# Mutating a nanobody against a thioredoxin-like protein

The target is a thioredoxin-like fold domain-containing protein from Candidatus Desantisbacteria.

Target sequence: MIDIGVDWKCDFGEENIKLTDIESGRGRLMEFKVFGTKECPECKASMKQLDFYLKRWEVSDQVGLCFYDMETVEGLVEGAYNEVVKIPTTVLVNTVGHLARWEGIVPPAVDVKLYLSDAIMERREKVA

Starting nanobody, numbered sequentially along the chain: QVQLQESGGGLVQPGGSLRLSCAASGFTFSTYDMSWVRQAPGEGREWVSDILSLLNLTFYADSVKGRFTIARDNVKNTLYLLMDSLKSDDTAVYYCARINPYRYVPDNGYDHWGQGTQVTVSS

A model of the two together, with the target as the first chain:
Amino acid sequence: MIDIGVDWKCDFGEENIKLTDIESGRGRLMEFKVFGTKECPECKASMKQLDFYLKRWEVSDQVGLCFYDMETVEGLVEGAYNEVVKIPTTVLVNTVGHLARWEGIVPPAVDVKLYLSDAIMERREKVA
Amino acid sequence: QVQLQESGGGLVQPGGSLRLSCAASGFTFSTYDMSWVRQAPGEGREWVSDILSLLNLTFYADSVKGRFTIARDNVKNTLYLLMDSLKSDDTAVYYCARINPYRYVPDNGYDHWGQGTQVTVSS
Repeated sequence: MIDIGVDWKCDFGEENIKLTDIESGRGRLMEFKVFGTKECPECKASMKQLDFYLKRWEVSDQVGLCFYDMETVEGLVEGAYNEVVKIPTTVLVNTVGHLARWEGIVPPAVDVKLYLSDAIMERREKVA
Repeated sequence: QVQLQESGGGLVQPGGSLRLSCAASGFTFSTYDMSWVRQAPGEGREWVSDILSLLNLTFYADSVKGRFTIARDNVKNTLYLLMDSLKSDDTAVYYCARINPYRYVPDNGYDHWGQGTQVTVSS
């Protein structure tokens, strides 16, 4: 039983990523959007695995993770905008557009690491 | 064919040190991300540390930062965990585990596990 908490739903609006925040290192560079339902085991696995990678690779302040519940109006609208037809669907976005998409699967570690590599390297330089 | 075999566990007093080793075979060790994961009696498994194939970058759980060091020797195909300043809370079976890079596998993506080596920190 995975307790994902109340703050799964994330409002990754344009106001949450600003040029000054990105230049200062306080804004988020990218966001994973996971579309699913609370009763979907693979949707829960996607959220848990992505949260685990972001935390253990110390990039959770640079890379967002949000769950869109397709059983809500807000989730359905965002799902339609992202053309979601199966769950889980995970899209990775930045301020420019969509970077990646995974349908019906938990995103593989190699893909996540590939897209996070710049953030991982930047975090290492900041902490060192 | 993939094999991971841990060694180096034992009984140690609080404040003591141990070095764990994990001998790897049956795969191209240097291209895989590797982890140490521990499990205390009656508890779930707890991630301890990662070493990535990407530049051998290392990451640690908050509970072990500053006390544990992960390292790898790609010539000997061996993963290490150097444990200093051991506490009773570190008592657990320690496993080395290989991250599957291509697909999710339950238990956080690890597709192969060693047999484990027991570390006991006892006053």

Every structure and binding outcome here is computed rather than measured.

## Tyrosine 102 to valine

Changing tyrosine 102 to valine in the binder's CDR3 is predicted to impair binding. Tyr102 only grazes target Pro108 and Val110, yet with valine the nanobody cannot be placed reliably. Such light contact does little to explain the loss, though the ring may help shape the loop. The starting design remains the current lead.

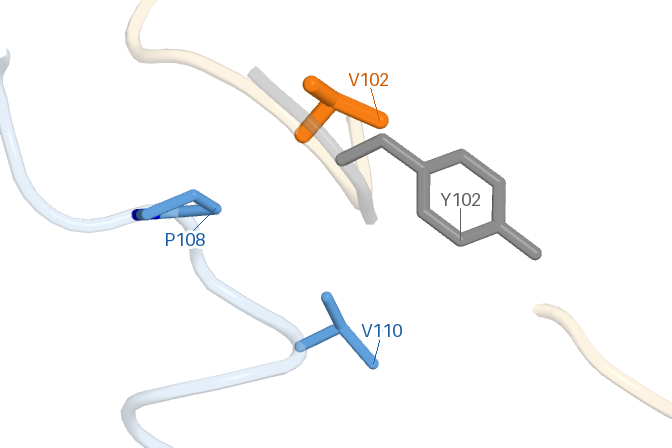
Binder tyrosine 102 (gray) to valine (orange), with target Pro108 and Val110 in blue. Throughout, dashed lines are the polar contacts of just the one model drawn; the text counts only contacts that most of the models share.

## Phenylalanine 59 to proline, tyrosine 104 to arginine

With phenylalanine 59 to proline and tyrosine 104 to arginine, computed binding goes down sharply. In CDR2, Phe59 lies against target Arg56, Trp57 and Glu58, while Tyr104 in CDR3 covers target Ala45, Gln49 and Val106. The variant gives up these aromatic surfaces and has no dependable pose. Either mutation could be responsible.

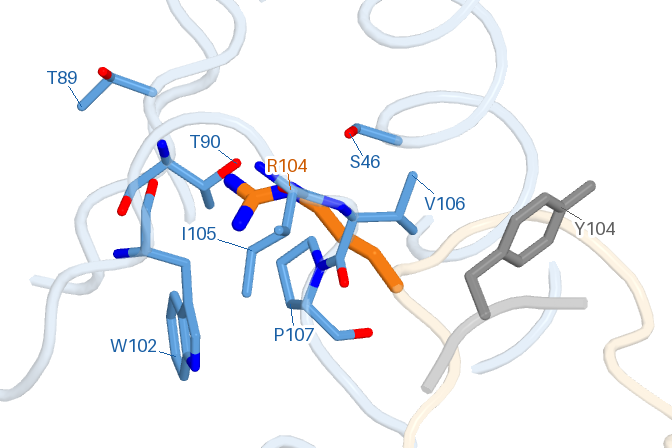
Binder tyrosine 104 to arginine, overlaid on the earlier pose, near target Ser46, Trp102, Ile105 and Val106.

## Aspartate 50 to alanine

Mutating aspartate 50 to alanine is expected to hurt badly. This CDR2 carboxylate forms a salt bridge with target Arg56 and a hydrogen bond to target Trp57. Alanine's methyl group can do neither, and no convincing complex emerges, suggesting that the acid anchors the binder to this helix.

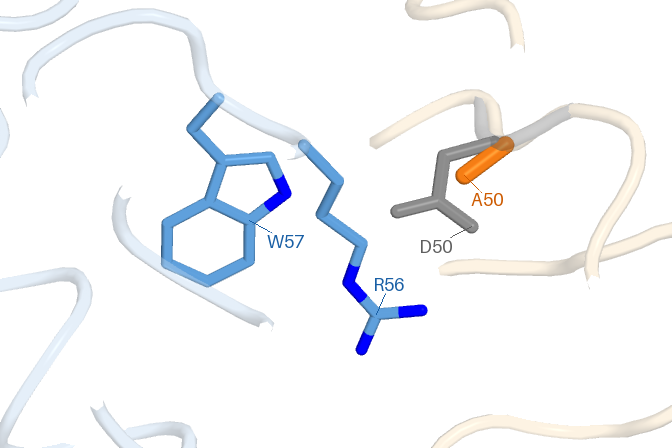
Binder aspartate 50 to alanine, overlaid on the earlier pose, with target Arg56 and Trp57.

## Leucine 57 to alanine, arginine 103 to tyrosine

The variant combining leucine 57 to alanine and arginine 103 to tyrosine comes out ahead in the prediction. Binder Leu57 rests on target Arg124, whereas alanine only brushes it and target Ile120. Binder position 103 skims target Pro108 before and after.

The gains appear nearby: binder Leu55 now meets target Ser117 and Ile120, and binder Phe59 also reaches that isoleucine. A smaller side chain may let CDR2 settle against the helix, but the mutations' effects cannot be separated. Both enter the current lead.

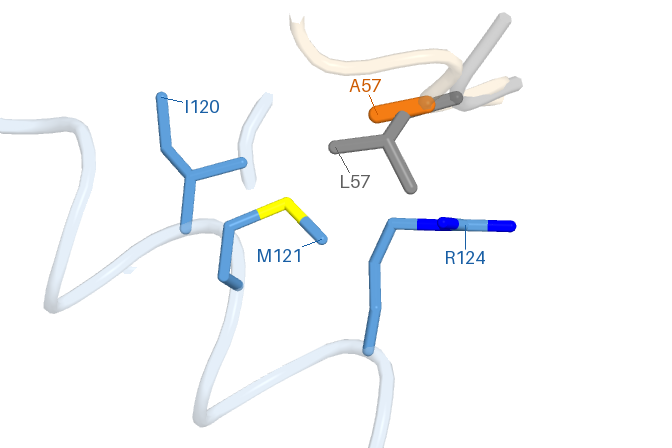
Binder leucine 57 to alanine, beside target Ile120, Met121 and Arg124.

## Threonine 58 to glutamine, tyrosine 104 to asparagine

Predicted affinity decreases with threonine 58 to glutamine and tyrosine 104 to asparagine. Binder Gln58 loses threonine's faint contact with target Arg124, and Asn104 merely grazes target Gln49. Although binder Tyr103 picks up target Tyr53 and Ala109, binder Trp47 leaves target Phe52, and hydrogen bonds from binder Asp50 and Ser53 disappear. Neither mutation can be blamed alone, and neither is kept.

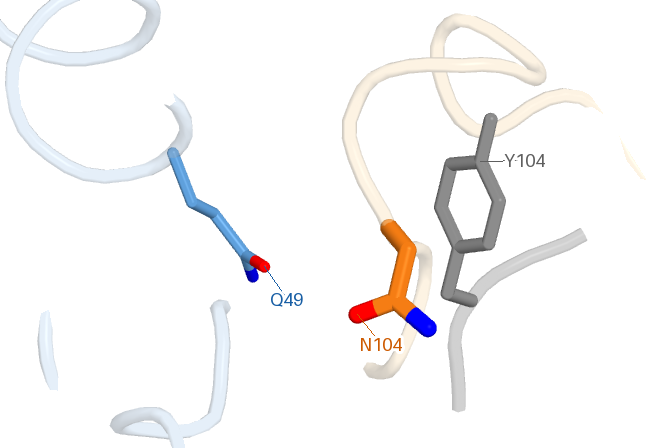
Binder tyrosine 104 to asparagine near target Gln49, with the old binder overlaid on the new pose.

## Tyrosine 104 to lysine

On its own, tyrosine 104 to lysine comes out far behind in the prediction. A flexible, positively charged chain replaces the ring over target Ala45, Gln49 and Val106, and the pose becomes uncertain. These uncharged residues offer lysine no counter-charge, which may also have mattered for arginine earlier.

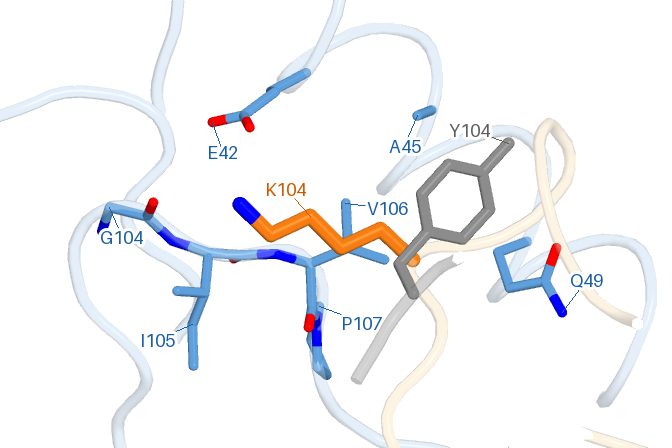
Binder tyrosine 104 to lysine, overlaid on the earlier pose, near target Ala45, Gln49 and Val106.

## Aspartate 33 to asparagine

Computed binding goes down steeply with aspartate 33 to asparagine. In CDR1, Asp33 sits against target Lys113 and forms a salt bridge with it. Asparagine has nearly the same shape but is neutral, and the variant finds no reliable placement. The charge therefore seems to be what matters.

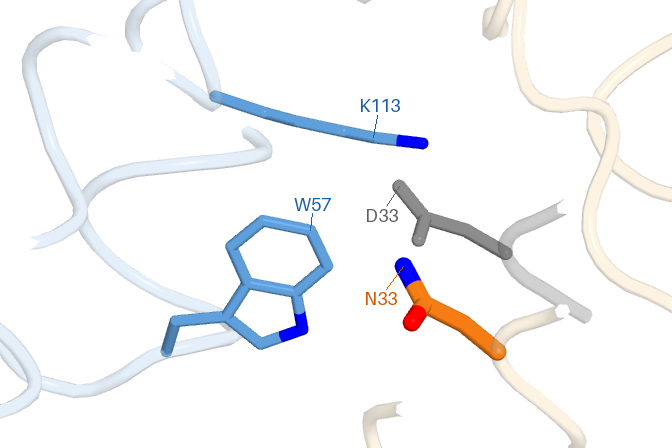
Binder aspartate 33 to asparagine, with target Trp57 and Lys113.

## Isoleucine 99 to aspartate

Switching isoleucine 99 to aspartate is predicted to impair binding severely. This CDR3 residue makes only glancing contact with target Tyr53, Arg56 and Ala109, but its replacement leaves no well-defined complex. One possible reason is the cost of stripping water from a carboxylate in a place suited to a hydrophobic group.

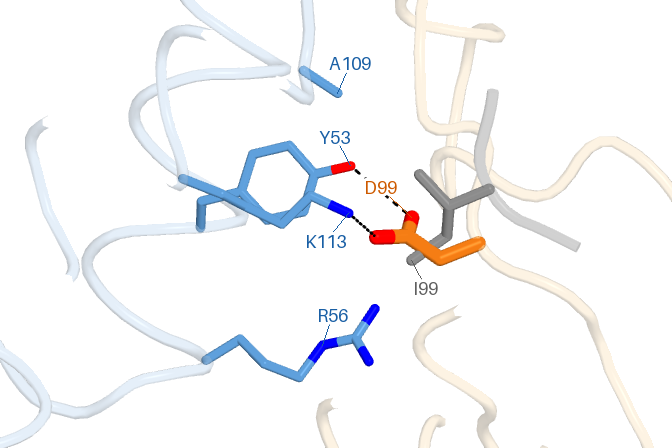
Binder isoleucine 99 to aspartate, among target Tyr53, Arg56, Ala109 and Lys113.

## Tyrosine 104 to glutamine

Predicted affinity is essentially unchanged by tyrosine 104 to glutamine. The new side chain only skims target Gln49 and Val106, but binder Tyr103 gains a backbone hydrogen bond to that glutamine and packing against target Phe52. Binder Leu54 also meets target Ser117, while binder Trp47 and Asp50 lose contacts. The ring appears replaceable, pointing to charge as lysine's problem. The current lead keeps tyrosine.

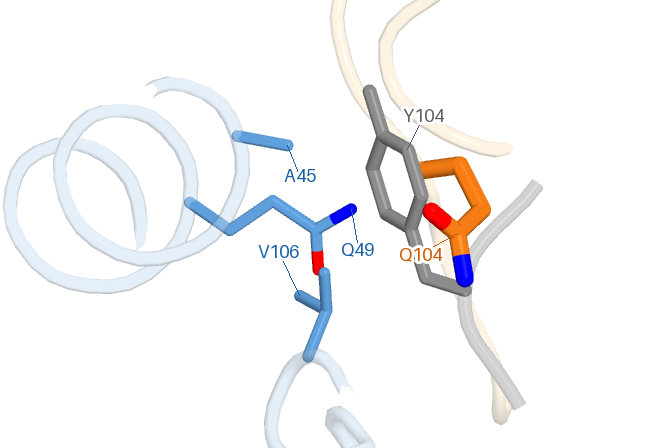
Binder tyrosine 104 to glutamine, with target Ala45, Gln49 and Val106.

## Alanine 57 to glutamine

Changing alanine 57 to glutamine is expected to hurt. The longer side chain leans on target Arg124, as leucine did, while binder Leu55 loses target Ser117 and Ile120. This supports the idea that bulk here holds neighboring residues away from the helix. Alanine stays.

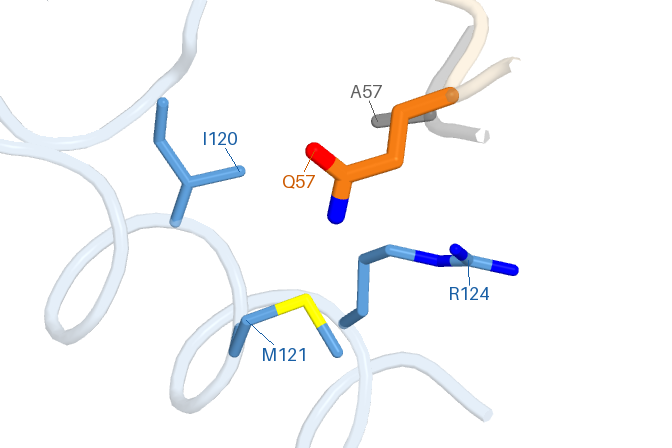
Binder alanine 57 to glutamine, beside target Ile120, Met121 and Arg124.

## Asparagine 100 to methionine, tyrosine 103 to tryptophan

Together, asparagine 100 to methionine and tyrosine 103 to tryptophan greatly decrease predicted affinity. Binder Asn100 and Tyr103 lightly touch target Ala109 and Pro108, respectively, and the variant has no trustworthy pose. The larger side chains might crowd the target or reshape CDR3, but the contacts do not settle the cause.

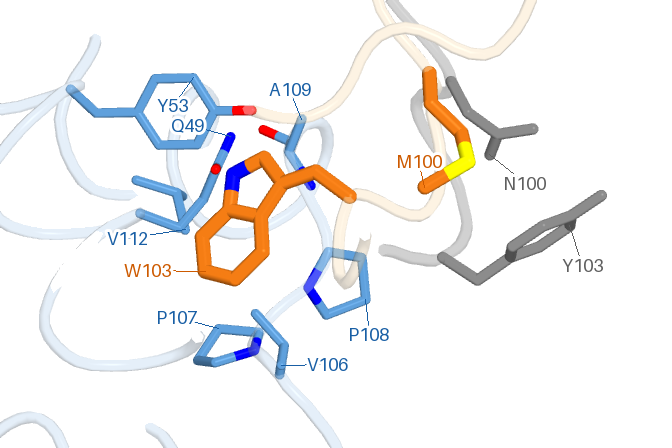
Binder asparagine 100 to methionine and tyrosine 103 to tryptophan, overlaid on the earlier pose, near target Tyr53, Pro108 and Ala109.

## Asparagine 56 to aspartate, tyrosine 104 to threonine

Pairing asparagine 56 to aspartate with tyrosine 104 to threonine leaves computed binding about level. Binder position 56 loses its backbone hydrogen bond to target Arg124, and Thr104 retains only target Val106. The nanobody shifts, bringing its Thr58 and Phe59 to target Arg123 while its Asp33, Trp47 and Asp50 lose packing. Gains and losses apparently cancel, and the current lead stands.

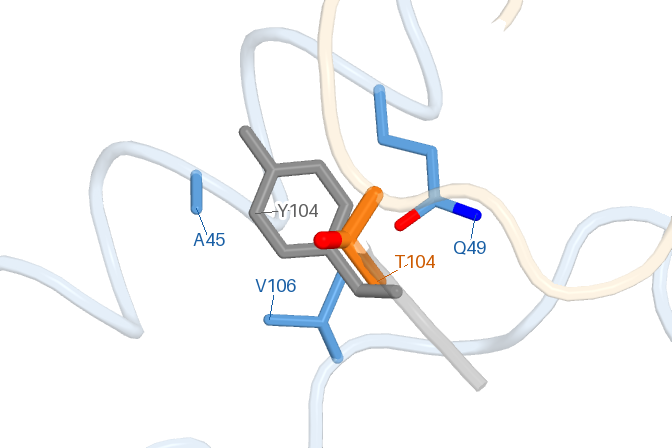
Binder tyrosine 104 to threonine, with target Ala45, Gln49 and Val106.

## Threonine 58 to aspartate

Mutating threonine 58 to aspartate is predicted to improve binding. Old and new residues alike make only marginal contact with target Arg124, so direct contacts do not explain the gain. The added negative charge may attract that arginine at a distance, although no salt bridge is seen. Asp58 joins the current lead.

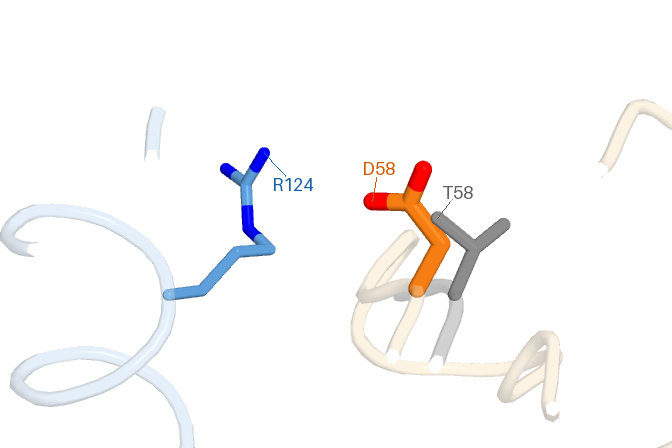
Binder threonine 58 to aspartate, near target Arg124.

## Leucine 52 to methionine, asparagine 56 to glutamate

The variant with leucine 52 to methionine and asparagine 56 to glutamate comes out behind in the prediction. Binder Met52 keeps leucine's contact with target Trp57 and extends to target Lys113 and Ile120, while binder Glu56 gains a backbone hydrogen bond to target Arg124. However, binder Asp50 loses its hydrogen bond to target Trp57. That loss, or the cost of ordering more flexible side chains, may outweigh the added contact.

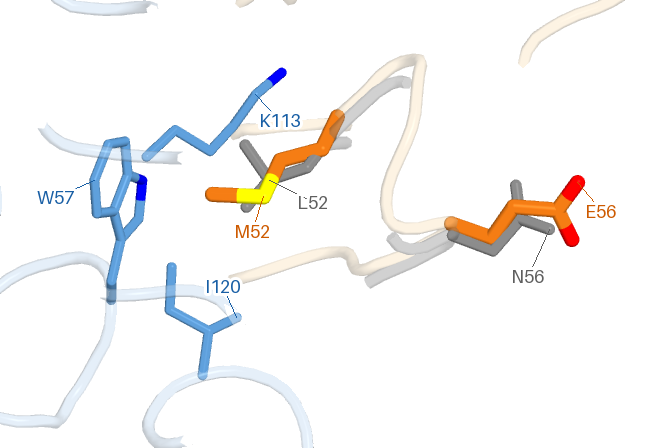
Binder leucine 52 to methionine and asparagine 56 to glutamate, with target Trp57, Lys113 and Ile120.

## Aspartate 50 to arginine

Predicted affinity decreases sharply with aspartate 50 to arginine. The acid that pairs with target Arg56 and hydrogen-bonds to target Trp57 becomes a long, positive side chain, and the complex loses its definition. Repulsion is plausible, although the alanine variant suggests that removing the acid is damaging enough.

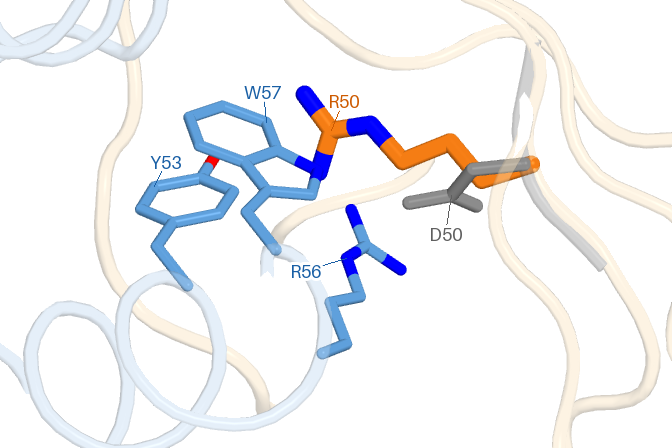
Binder aspartate 50 to arginine, overlaid on the earlier pose, with target Tyr53, Arg56 and Trp57.

## Valine 105 to glycine

With valine 105 to glycine, computed binding goes up. Binder Val105 has no consistent target contact, and glycine only brushes target Gln49 and Phe52, but the surrounding loop engages differently. Binder Tyr102 gains a backbone-to-backbone hydrogen bond with target Ala109, and binder Tyr104 now lies against target Phe52 and hydrogen-bonds to target Arg56.

In exchange, binder Trp47 leaves target Phe52, and binder Asp50 keeps its salt bridge but loses its packing and hydrogen bond. Glycine's backbone freedom may allow CDR3 a better fit. The mutation is carried forward.

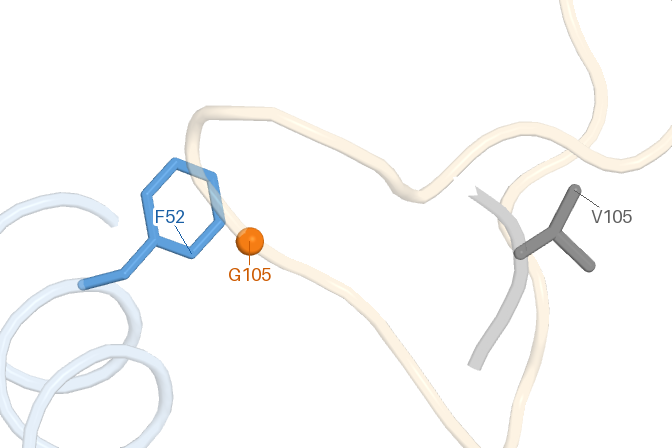
Binder valine 105 to glycine near target Phe52, with the old binder overlaid on the new pose.

## Asparagine 100 to phenylalanine

The mutation of asparagine 100 to phenylalanine is expected to hurt. Binder Asn100 grazes target Ala109, whereas the ring finds no lasting partner. Binder Pro101 also loses its backbone hydrogen bond with that alanine, and binder Leu52 parts from target Lys113. The added bulk probably disturbs the loop's alignment, and asparagine is retained.

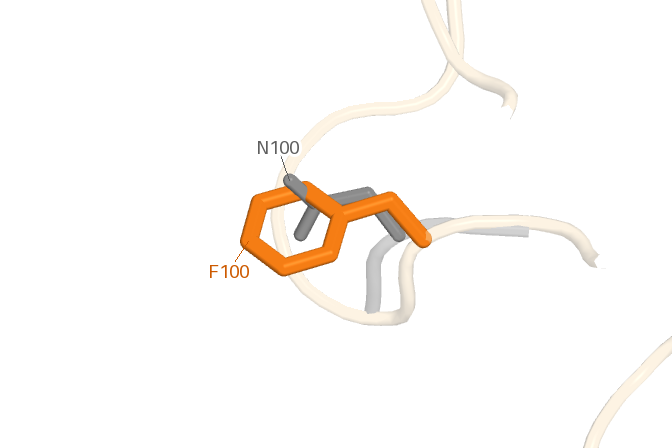
Binder asparagine 100 to phenylalanine, with no target residue close enough to draw.

## Aspartate 50 to tyrosine

Changing aspartate 50 to tyrosine puts the variant far behind in the prediction. A neutral ring cannot reproduce the salt bridge to target Arg56, and no reliable pose remains. Small, positive and aromatic replacements all fare poorly, consistent with a need for negative charge here.

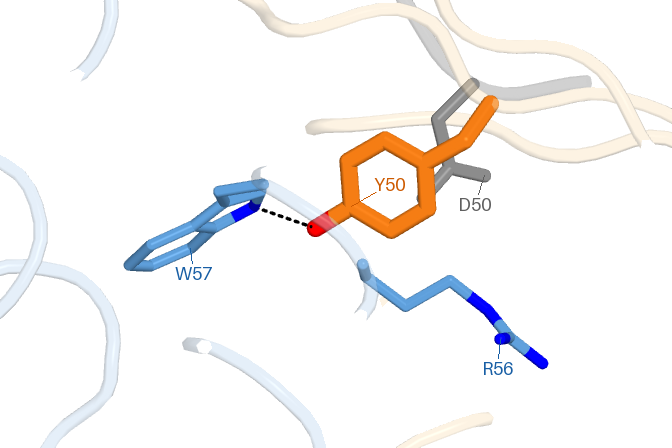
Binder aspartate 50 to tyrosine, with target Arg56 and Trp57.

## The resulting design

The best design overall carries leucine 57 to alanine, threonine 58 to aspartate, arginine 103 to tyrosine and valine 105 to glycine. It comes out far ahead of the start in the prediction, with a confidently modelled interface.

Final sequence: QVQLQESGGGLVQPGGSLRLSCAASGFTFSTYDMSWVRQAPGEGREWVSDILSLLNADFYADSVKGRFTIARDNVKNTLYLLMDSLKSDDTAVYYCARINPYYYGPDNGYDHWGQGTQVTVSS

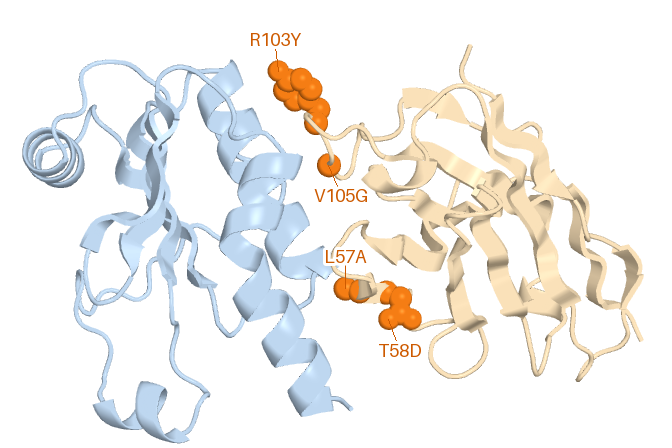
The whole final complex, with the target pale blue, the binder pale orange and side chains that differ from the start as orange spheres.

## What this target wants from a binder

The predictions favor acids facing the target's basic helical residues: binder Asp33 for target Lys113, and binder Asp50 for target Arg56. Every replacement tried at these positions is very costly. The final model also pairs binder Lys65 with target Glu58 and binder Asp107 with target Lys48, though no variant tests these bridges.

Hydrophobic CDR2 side chains supply much of the modelled packing, with binder Leu52 and Phe59 on target Trp57, and binder Leu55 along target Ser117, Ile120 and Met121. Beside them, the predictions prefer a small residue at binder position 57 and aspartate at 58.

In CDR3, they favor glycine at 105, in a loop whose Pro101 and Tyr102 make backbone hydrogen bonds at target Ala109 and Val110. Binder position 104 suits tyrosine and, at least before the glycine is introduced, tolerates glutamine.

The predictions argue against positive charge at binder position 104, aspartate at 99, valine at 102, and added bulk at 57 or 100, where larger side chains appear to cost their neighbors useful contacts.